The target is a DUF5082 domain-containing protein from Enterococcus.

Target sequence: MGTVEKQRKLQDLEEQFYQNKRQIHRQQEEIDHQLVNFRKETGQLVQKIMYLTKNDHWDSRQFYHQMEAIDRNLIHTAQNYARQLEEKEQELTRSYRKETERINETNY

Starting binder sequence: MTRAERVERLIDEMRYWLANGPSSGPLQPIKPEFVEALIEFLEETFDSLGEEEAEELLDAFEEFLRRYAR

All structures here are computed, and each statement about binding is a prediction drawn from a model of the interface, not a measurement.

The first mutant, made with the starting binder as the template, is F61→A. In the binder's third helix, F61 rests against target L45 and I49. The change is predicted to be strongly deleterious. The binder can no longer be placed reliably on the target, probably because a methyl group cannot fill the hydrophobic space left by the ring.

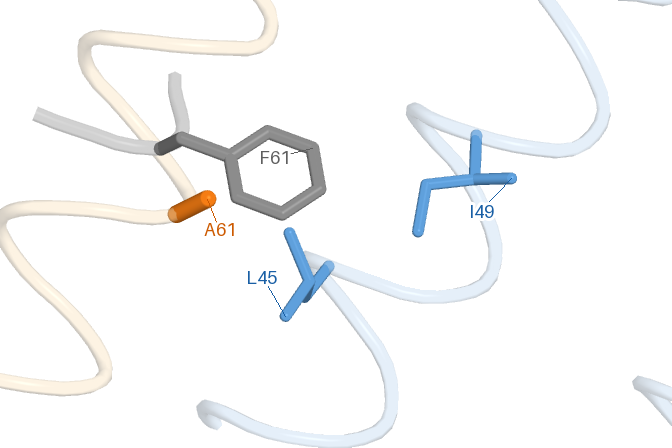
F61→A near target L45 and I49, with the old side chain in gray, the new one in orange and target residues in blue. Only one of the repeated predictions is pictured each time, with dashes for its possible hydrogen bonds; only those that persist from model to model count as bonds in the text.

The next mutant combines I30→Y + A37→W + S48→R, all in the binder's second helix. I30 contacts target N73 and L74, A37 grazes target F63, Q66, M67 and I70, and S48 just reaches target D56. This combination is predicted to be strongly deleterious. No dependable binding geometry emerges. Each new side chain is larger, so crowding is plausible, but no single change can be blamed.

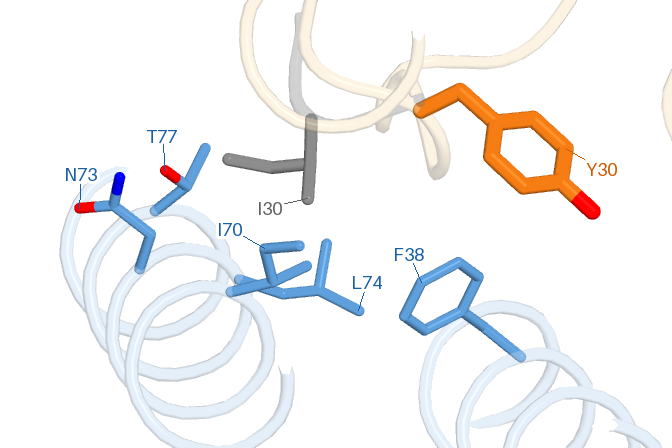
I30→Y with target F38, I70, N73, L74 and T77.

L27→G + E56→D + L57→P alters a binder loop and the third helix. Loop residue L27 touches target Q34, L35, L74 and A78, E56 lies against target L52, and L57 meets target K48, I49 and L52. The predicted effect is strongly deleterious, and the binder's placement becomes uncertain. Glycine removes a hydrophobic side chain, aspartate shortens the reach of the acid, and proline tends to break helices; any of these could contribute.

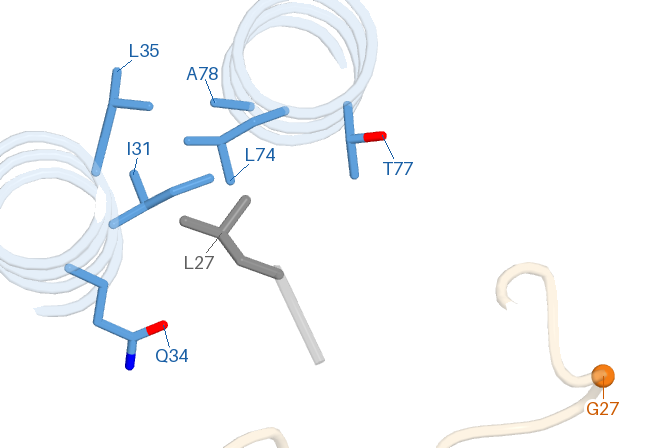
L27→G with target I31, Q34, L35, L74, T77 and A78, the mutant overlaid on the template's pose.

E33→Q replaces an acid in the binder's second helix that leans on target I70. The change is predicted to be beneficial, and this mutant becomes the template. Q33 keeps the I70 contact and forms a hydrogen bond with target N73, while binder L38 gains target F63 and the loop contacts rearrange. Removing a charge beside a hydrophobic residue may matter more than the hydrogen bond, since charged groups are costly to shield from water.

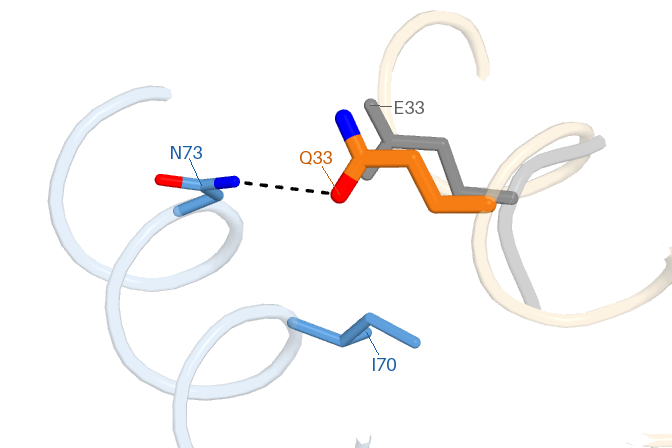
E33→Q with target I70 and N73.

A60→L enlarges a third-helix residue of the binder that sits against target K48. It is predicted to be deleterious. Leucine retains K48 and also reaches target L45, so the contacts alone do not explain the loss. The space between the helices may suit only a small side chain.

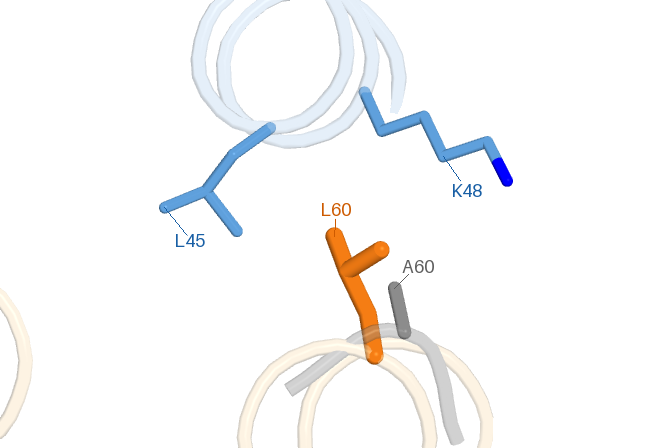
A60→L with target L45 and K48.

In F34→Y + E53→R + Y68→E, the original binder residues are F34 in the second helix, against target F38, T42, M67 and I70, and E53 and Y68 in the third, against target L52 and target F38 and E41, respectively. The mutant is predicted to be deleterious. R53 gains a salt bridge to target D56 and a hydrogen bond to the backbone of target L52. However, Y34 loses target F38, and E68 brings a negative charge close to target E41. Repulsion and a hydroxyl in a largely nonpolar site may together outweigh the new bonds.

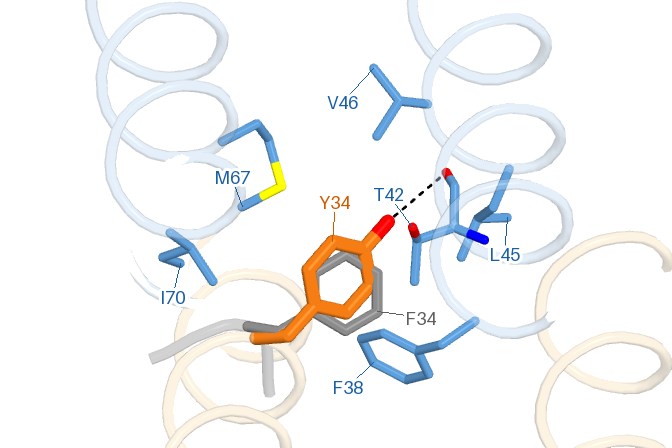
F34→Y with target F38, T42, L45, V46, M67 and I70.

R67→K exchanges basic residues near the end of the binder's third helix, where R67 forms a salt bridge with target E41. The exchange is predicted to be neutral and is not carried forward. Lysine preserves the bridge and lies along E41, suggesting that either positive side chain can serve in this template.

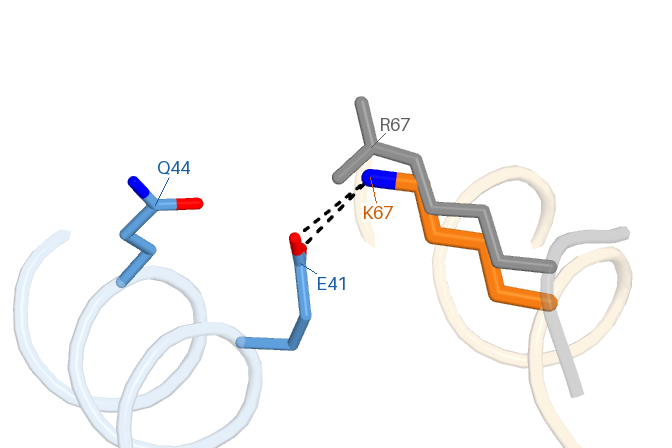
R67→K with target E41 and Q44.

I30→Q + A37→V + Y68→M spans the binder's second and third helices. I30 contacts target F38, I70, N73 and L74, A37 only brushes target F63, Q66 and M67, and Y68 touches target F38 and E41. Together the changes are predicted to be beneficial, and all three enter the template.

Q30 retains only target N73 and L74, V37 now sits firmly against the residues that alanine brushed, and M68 adds target N37 to the tyrosine's partners. The hydrogen bond from binder Q33 to target N73 disappears. Better filling by valine is an attractive explanation, but none of the changes is tested alone.

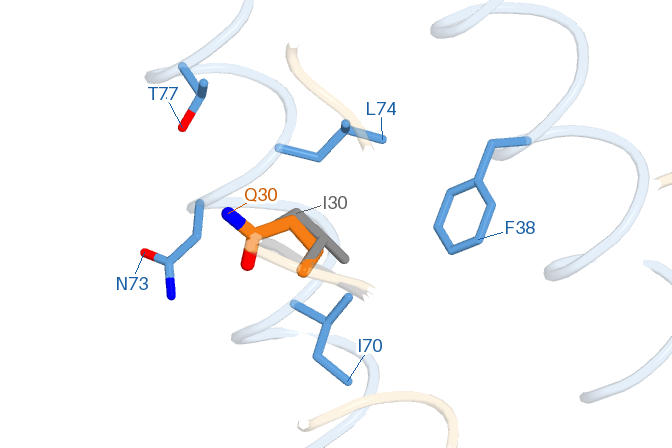
I30→Q with target F38, I70, N73, L74 and T77.

F64→S removes a ring in the binder's third helix that covers target E41, T42 and L45. The prediction is that this is deleterious. Serine makes a hydrogen bond to E41 but gives up the ring's packing, and binder F34 loses target I70. The polar bond apparently cannot repay the lost surface.

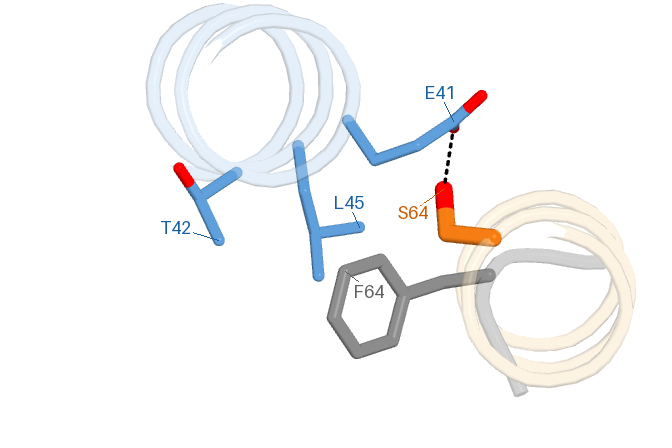
F64→S with target E41, T42 and L45.

L27→F changes the binder loop residue that, in this template, contacts target F38. It is predicted to be neutral, and leucine stays. F27 touches both target Q34 and F38, but binder P26 loses target T77, and binder F34 loses target F38 and I70. The ring seems to gain contact at its neighbors' expense.

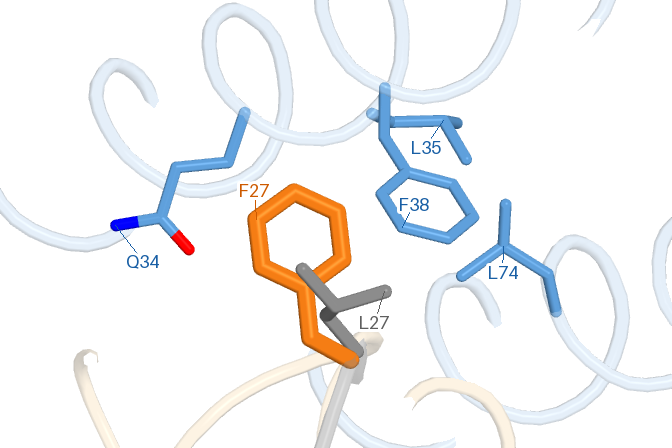
L27→F with target Q34, L35, F38 and L74.

Q33→S shortens the binder side chain lying against target I70. This too is predicted to be neutral, and the template keeps glutamine. Serine still touches I70. Its tolerance supports the idea that position 33 benefits from being uncharged and has no particular need for an amide.

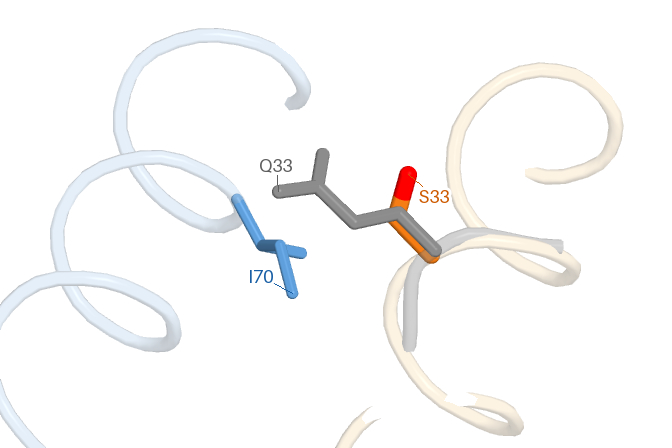
Q33→S with target I70.

F34→Y + T45→L + F64→N changes two residues in the binder's second helix and one in the third. F34 meets target F38, T42, M67 and I70, T45 touches and hydrogen-bonds to target W58, and F64 covers target E41, T42 and L45. The set is predicted to be strongly deleterious.

Y34 loses target I70, and L45 on the binder trades the hydrogen bond for contact with target I49. N64 still touches target L45 and bonds to the backbone of target E41, while binder P26 loses target T77 and A78. The missing ring at position 64 probably contributes, given the serine result, although the other changes may add to the cost.

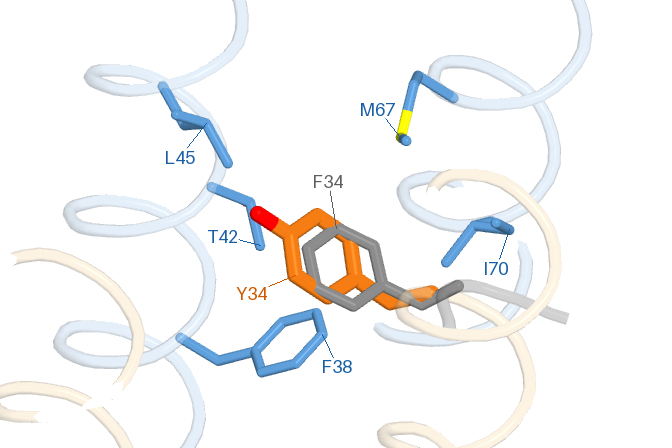
F34→Y with target F38, T42, L45, M67 and I70.

F64→V puts a small hydrophobic residue in place of the binder ring that spans target E41, T42 and L45. A strongly deleterious effect is predicted. Valine keeps only L45, and the distant binder loop shifts, with P26 leaving target T77 and A78 and L27 moving onto them. Valine fares worse than serine, so lost hydrophobicity cannot be the whole reason. Its branching next to the backbone may fit poorly in this helix.

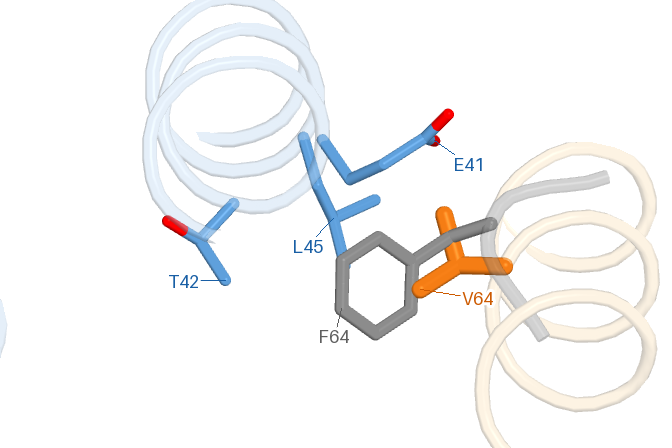
F64→V with target E41, T42 and L45.

L57→M alters a third-helix residue of the binder that rests on target I49 and L52. The mutant is predicted to be beneficial and becomes the template. Methionine has the same partners. Elsewhere, binder L27 gains a backbone hydrogen bond to target Q34 and binder A60 gains target K48, while binder T45 loses its hydrogen bond to target W58. The contacts offer no clear explanation, though a flexible, unbranched side chain may let the helix settle more comfortably.

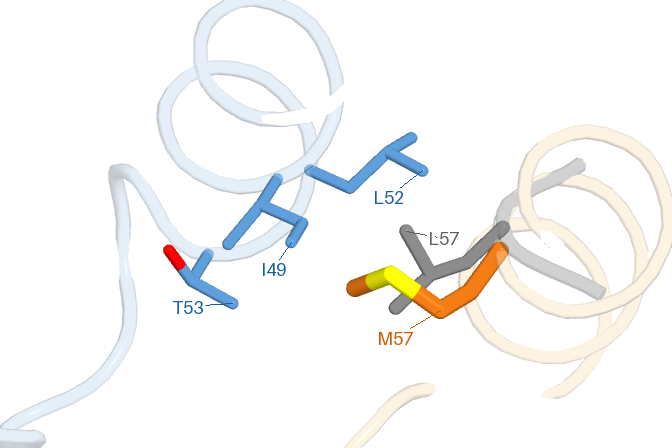
L57→M with target I49, L52 and T53.

L27→F is made again in the new template, where binder L27 touches target Q34 and F38 and has a backbone hydrogen bond to Q34. Here it is predicted to be deleterious. F27 contacts target Q34, L35, L74 and A78, but the backbone hydrogen bonds to Q34 from binder positions 24 and 27 both vanish, and binder P26 loses Q34 and L74. The ring probably disturbs a loop arrangement that this template has acquired, which would explain why the same change was tolerated earlier.

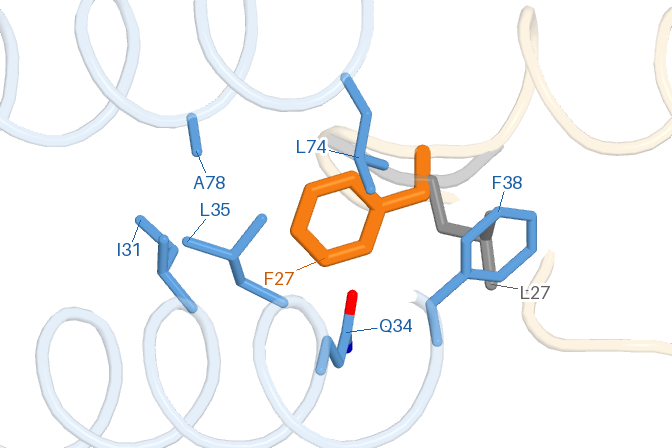
L27→F with target I31, Q34, L35, F38, L74 and A78.

E40→Q neutralizes a second-helix residue of the binder that makes only glancing contact with target Q66. The predicted effect is neutral, and the change is not retained. Q40 remains peripheral, just reaching target Q62 and Q66. Unlike position 33, this site is probably too exposed for its charge to matter.

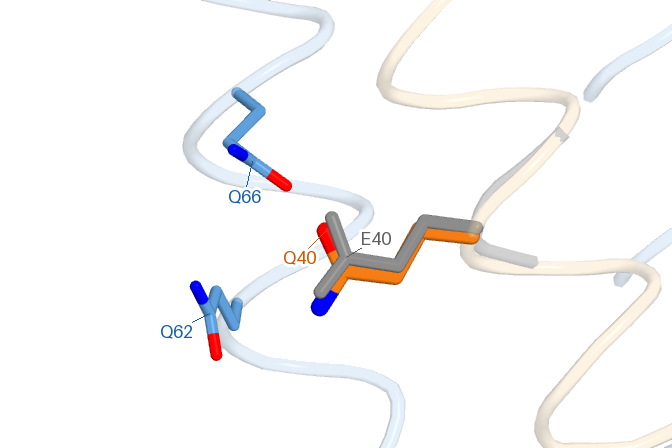
E40→Q with target Q62 and Q66.

F64→I places a larger aliphatic residue at the binder position that now contacts target E41 and L45. It is predicted to be strongly deleterious. Isoleucine keeps both partners, yet binder S24 loses its backbone hydrogen bond to target Q34, and binder P26 leaves target L74 and T77. As with valine, a branched side chain seems unable to reproduce the flat ring's fit, with consequences as far away as the loop.

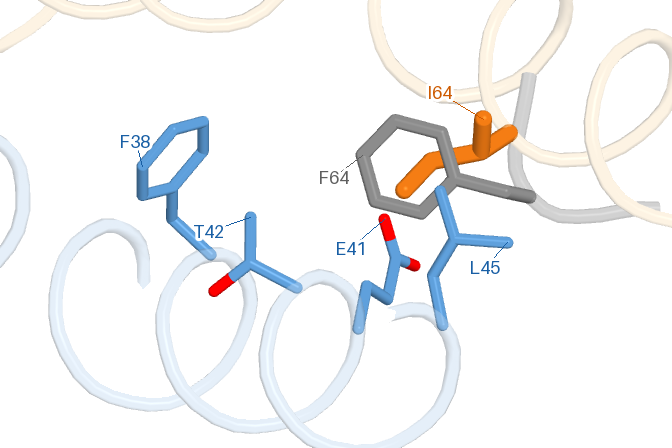
F64→I with target F38, E41, T42 and L45.

F41→M replaces a ring in the binder's second helix that contacts target I49, T53, W58 and F63. The change is predicted to be neutral, so phenylalanine remains. Methionine keeps all but T53, which binder T45 and L49 now touch instead. This site appears to accept a large hydrophobic side chain whether or not it is aromatic.

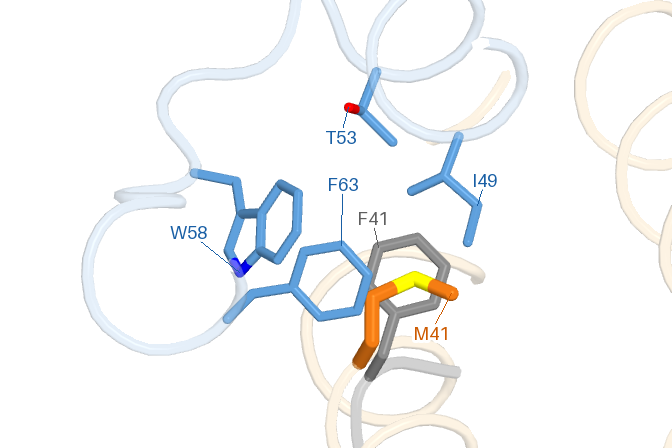
F41→M with target I49, T53, W58 and F63.

L27→F + F34→V + R67→K involves the binder's loop and both interface helices. L27 touches target Q34 and F38, with a backbone hydrogen bond to Q34, and F34 meets target F38, M67 and I70. R67 forms a salt bridge with target E41 and a hydrogen bond with target Q44. The combination is predicted to be deleterious and is not adopted.

F27 spreads across target Q34, L35, F38, L74, T77 and A78, but the loop's backbone bonds to Q34 are again lost. V34 keeps the ring's partners and adds target T42, while K67 touches target E41 without either polar bond. L27→F alone is deleterious in this template and could account for the result, leaving the other changes unresolved.

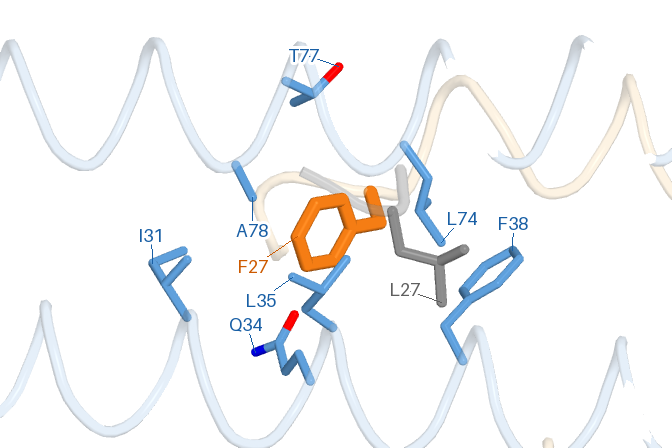
L27→F with target I31, Q34, L35, F38, L74, T77 and A78.

The best design overall carries I30→Q + E33→Q + A37→V + L57→M + Y68→M. Its modelled interface is confident, and it is predicted to be a large improvement on the starting binder.

Final binder sequence: MTRAERVERLIDEMRYWLANGPSSGPLQPQKPQFVEVLIEFLEETFDSLGEEEAEEMLDAFEEFLRRMAR

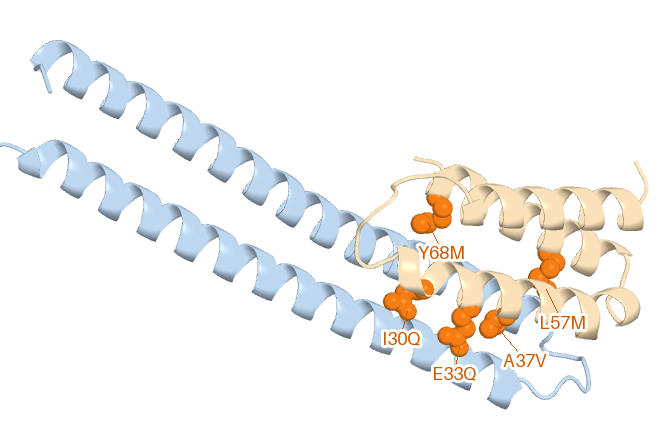
The final complex, with the target in pale blue, the binder in pale orange and side chains that differ from the start as orange spheres.

The predictions favor a binder that covers the target's long hydrophobic face with closely fitted side chains. The clearest preferences are phenylalanine at binder position 61, against target L45 and I49, and at 64, against target E41 and L45. Methionine is preferred to leucine at 57, beside target I49 and L52, and alanine to leucine at 60. Position 41 accepts phenylalanine or methionine against target I49, W58 and F63. F34 and V37 cover the patch around target M67, although neither is tested in isolation, nor are Q30 and M68.

Toward the edges, the predictions favor an uncharged polar residue at binder position 33, beside target I70, and are consistent with a positive residue at 67, facing target E41. They also favor leucine at 27, in a loop that holds P26 against target I31, L74 and Y81 and makes backbone hydrogen bonds to target Q34. They disfavor small or aliphatic replacements for the ring at 64, alanine at 61, and added bulk at 60 or, once the loop is bonded to Q34, at 27. With less certainty, since these changes appear only in combinations, they argue against proline in the third helix, tyrosine at 34, large aromatics at 30 and 37, and an acid next to target E41.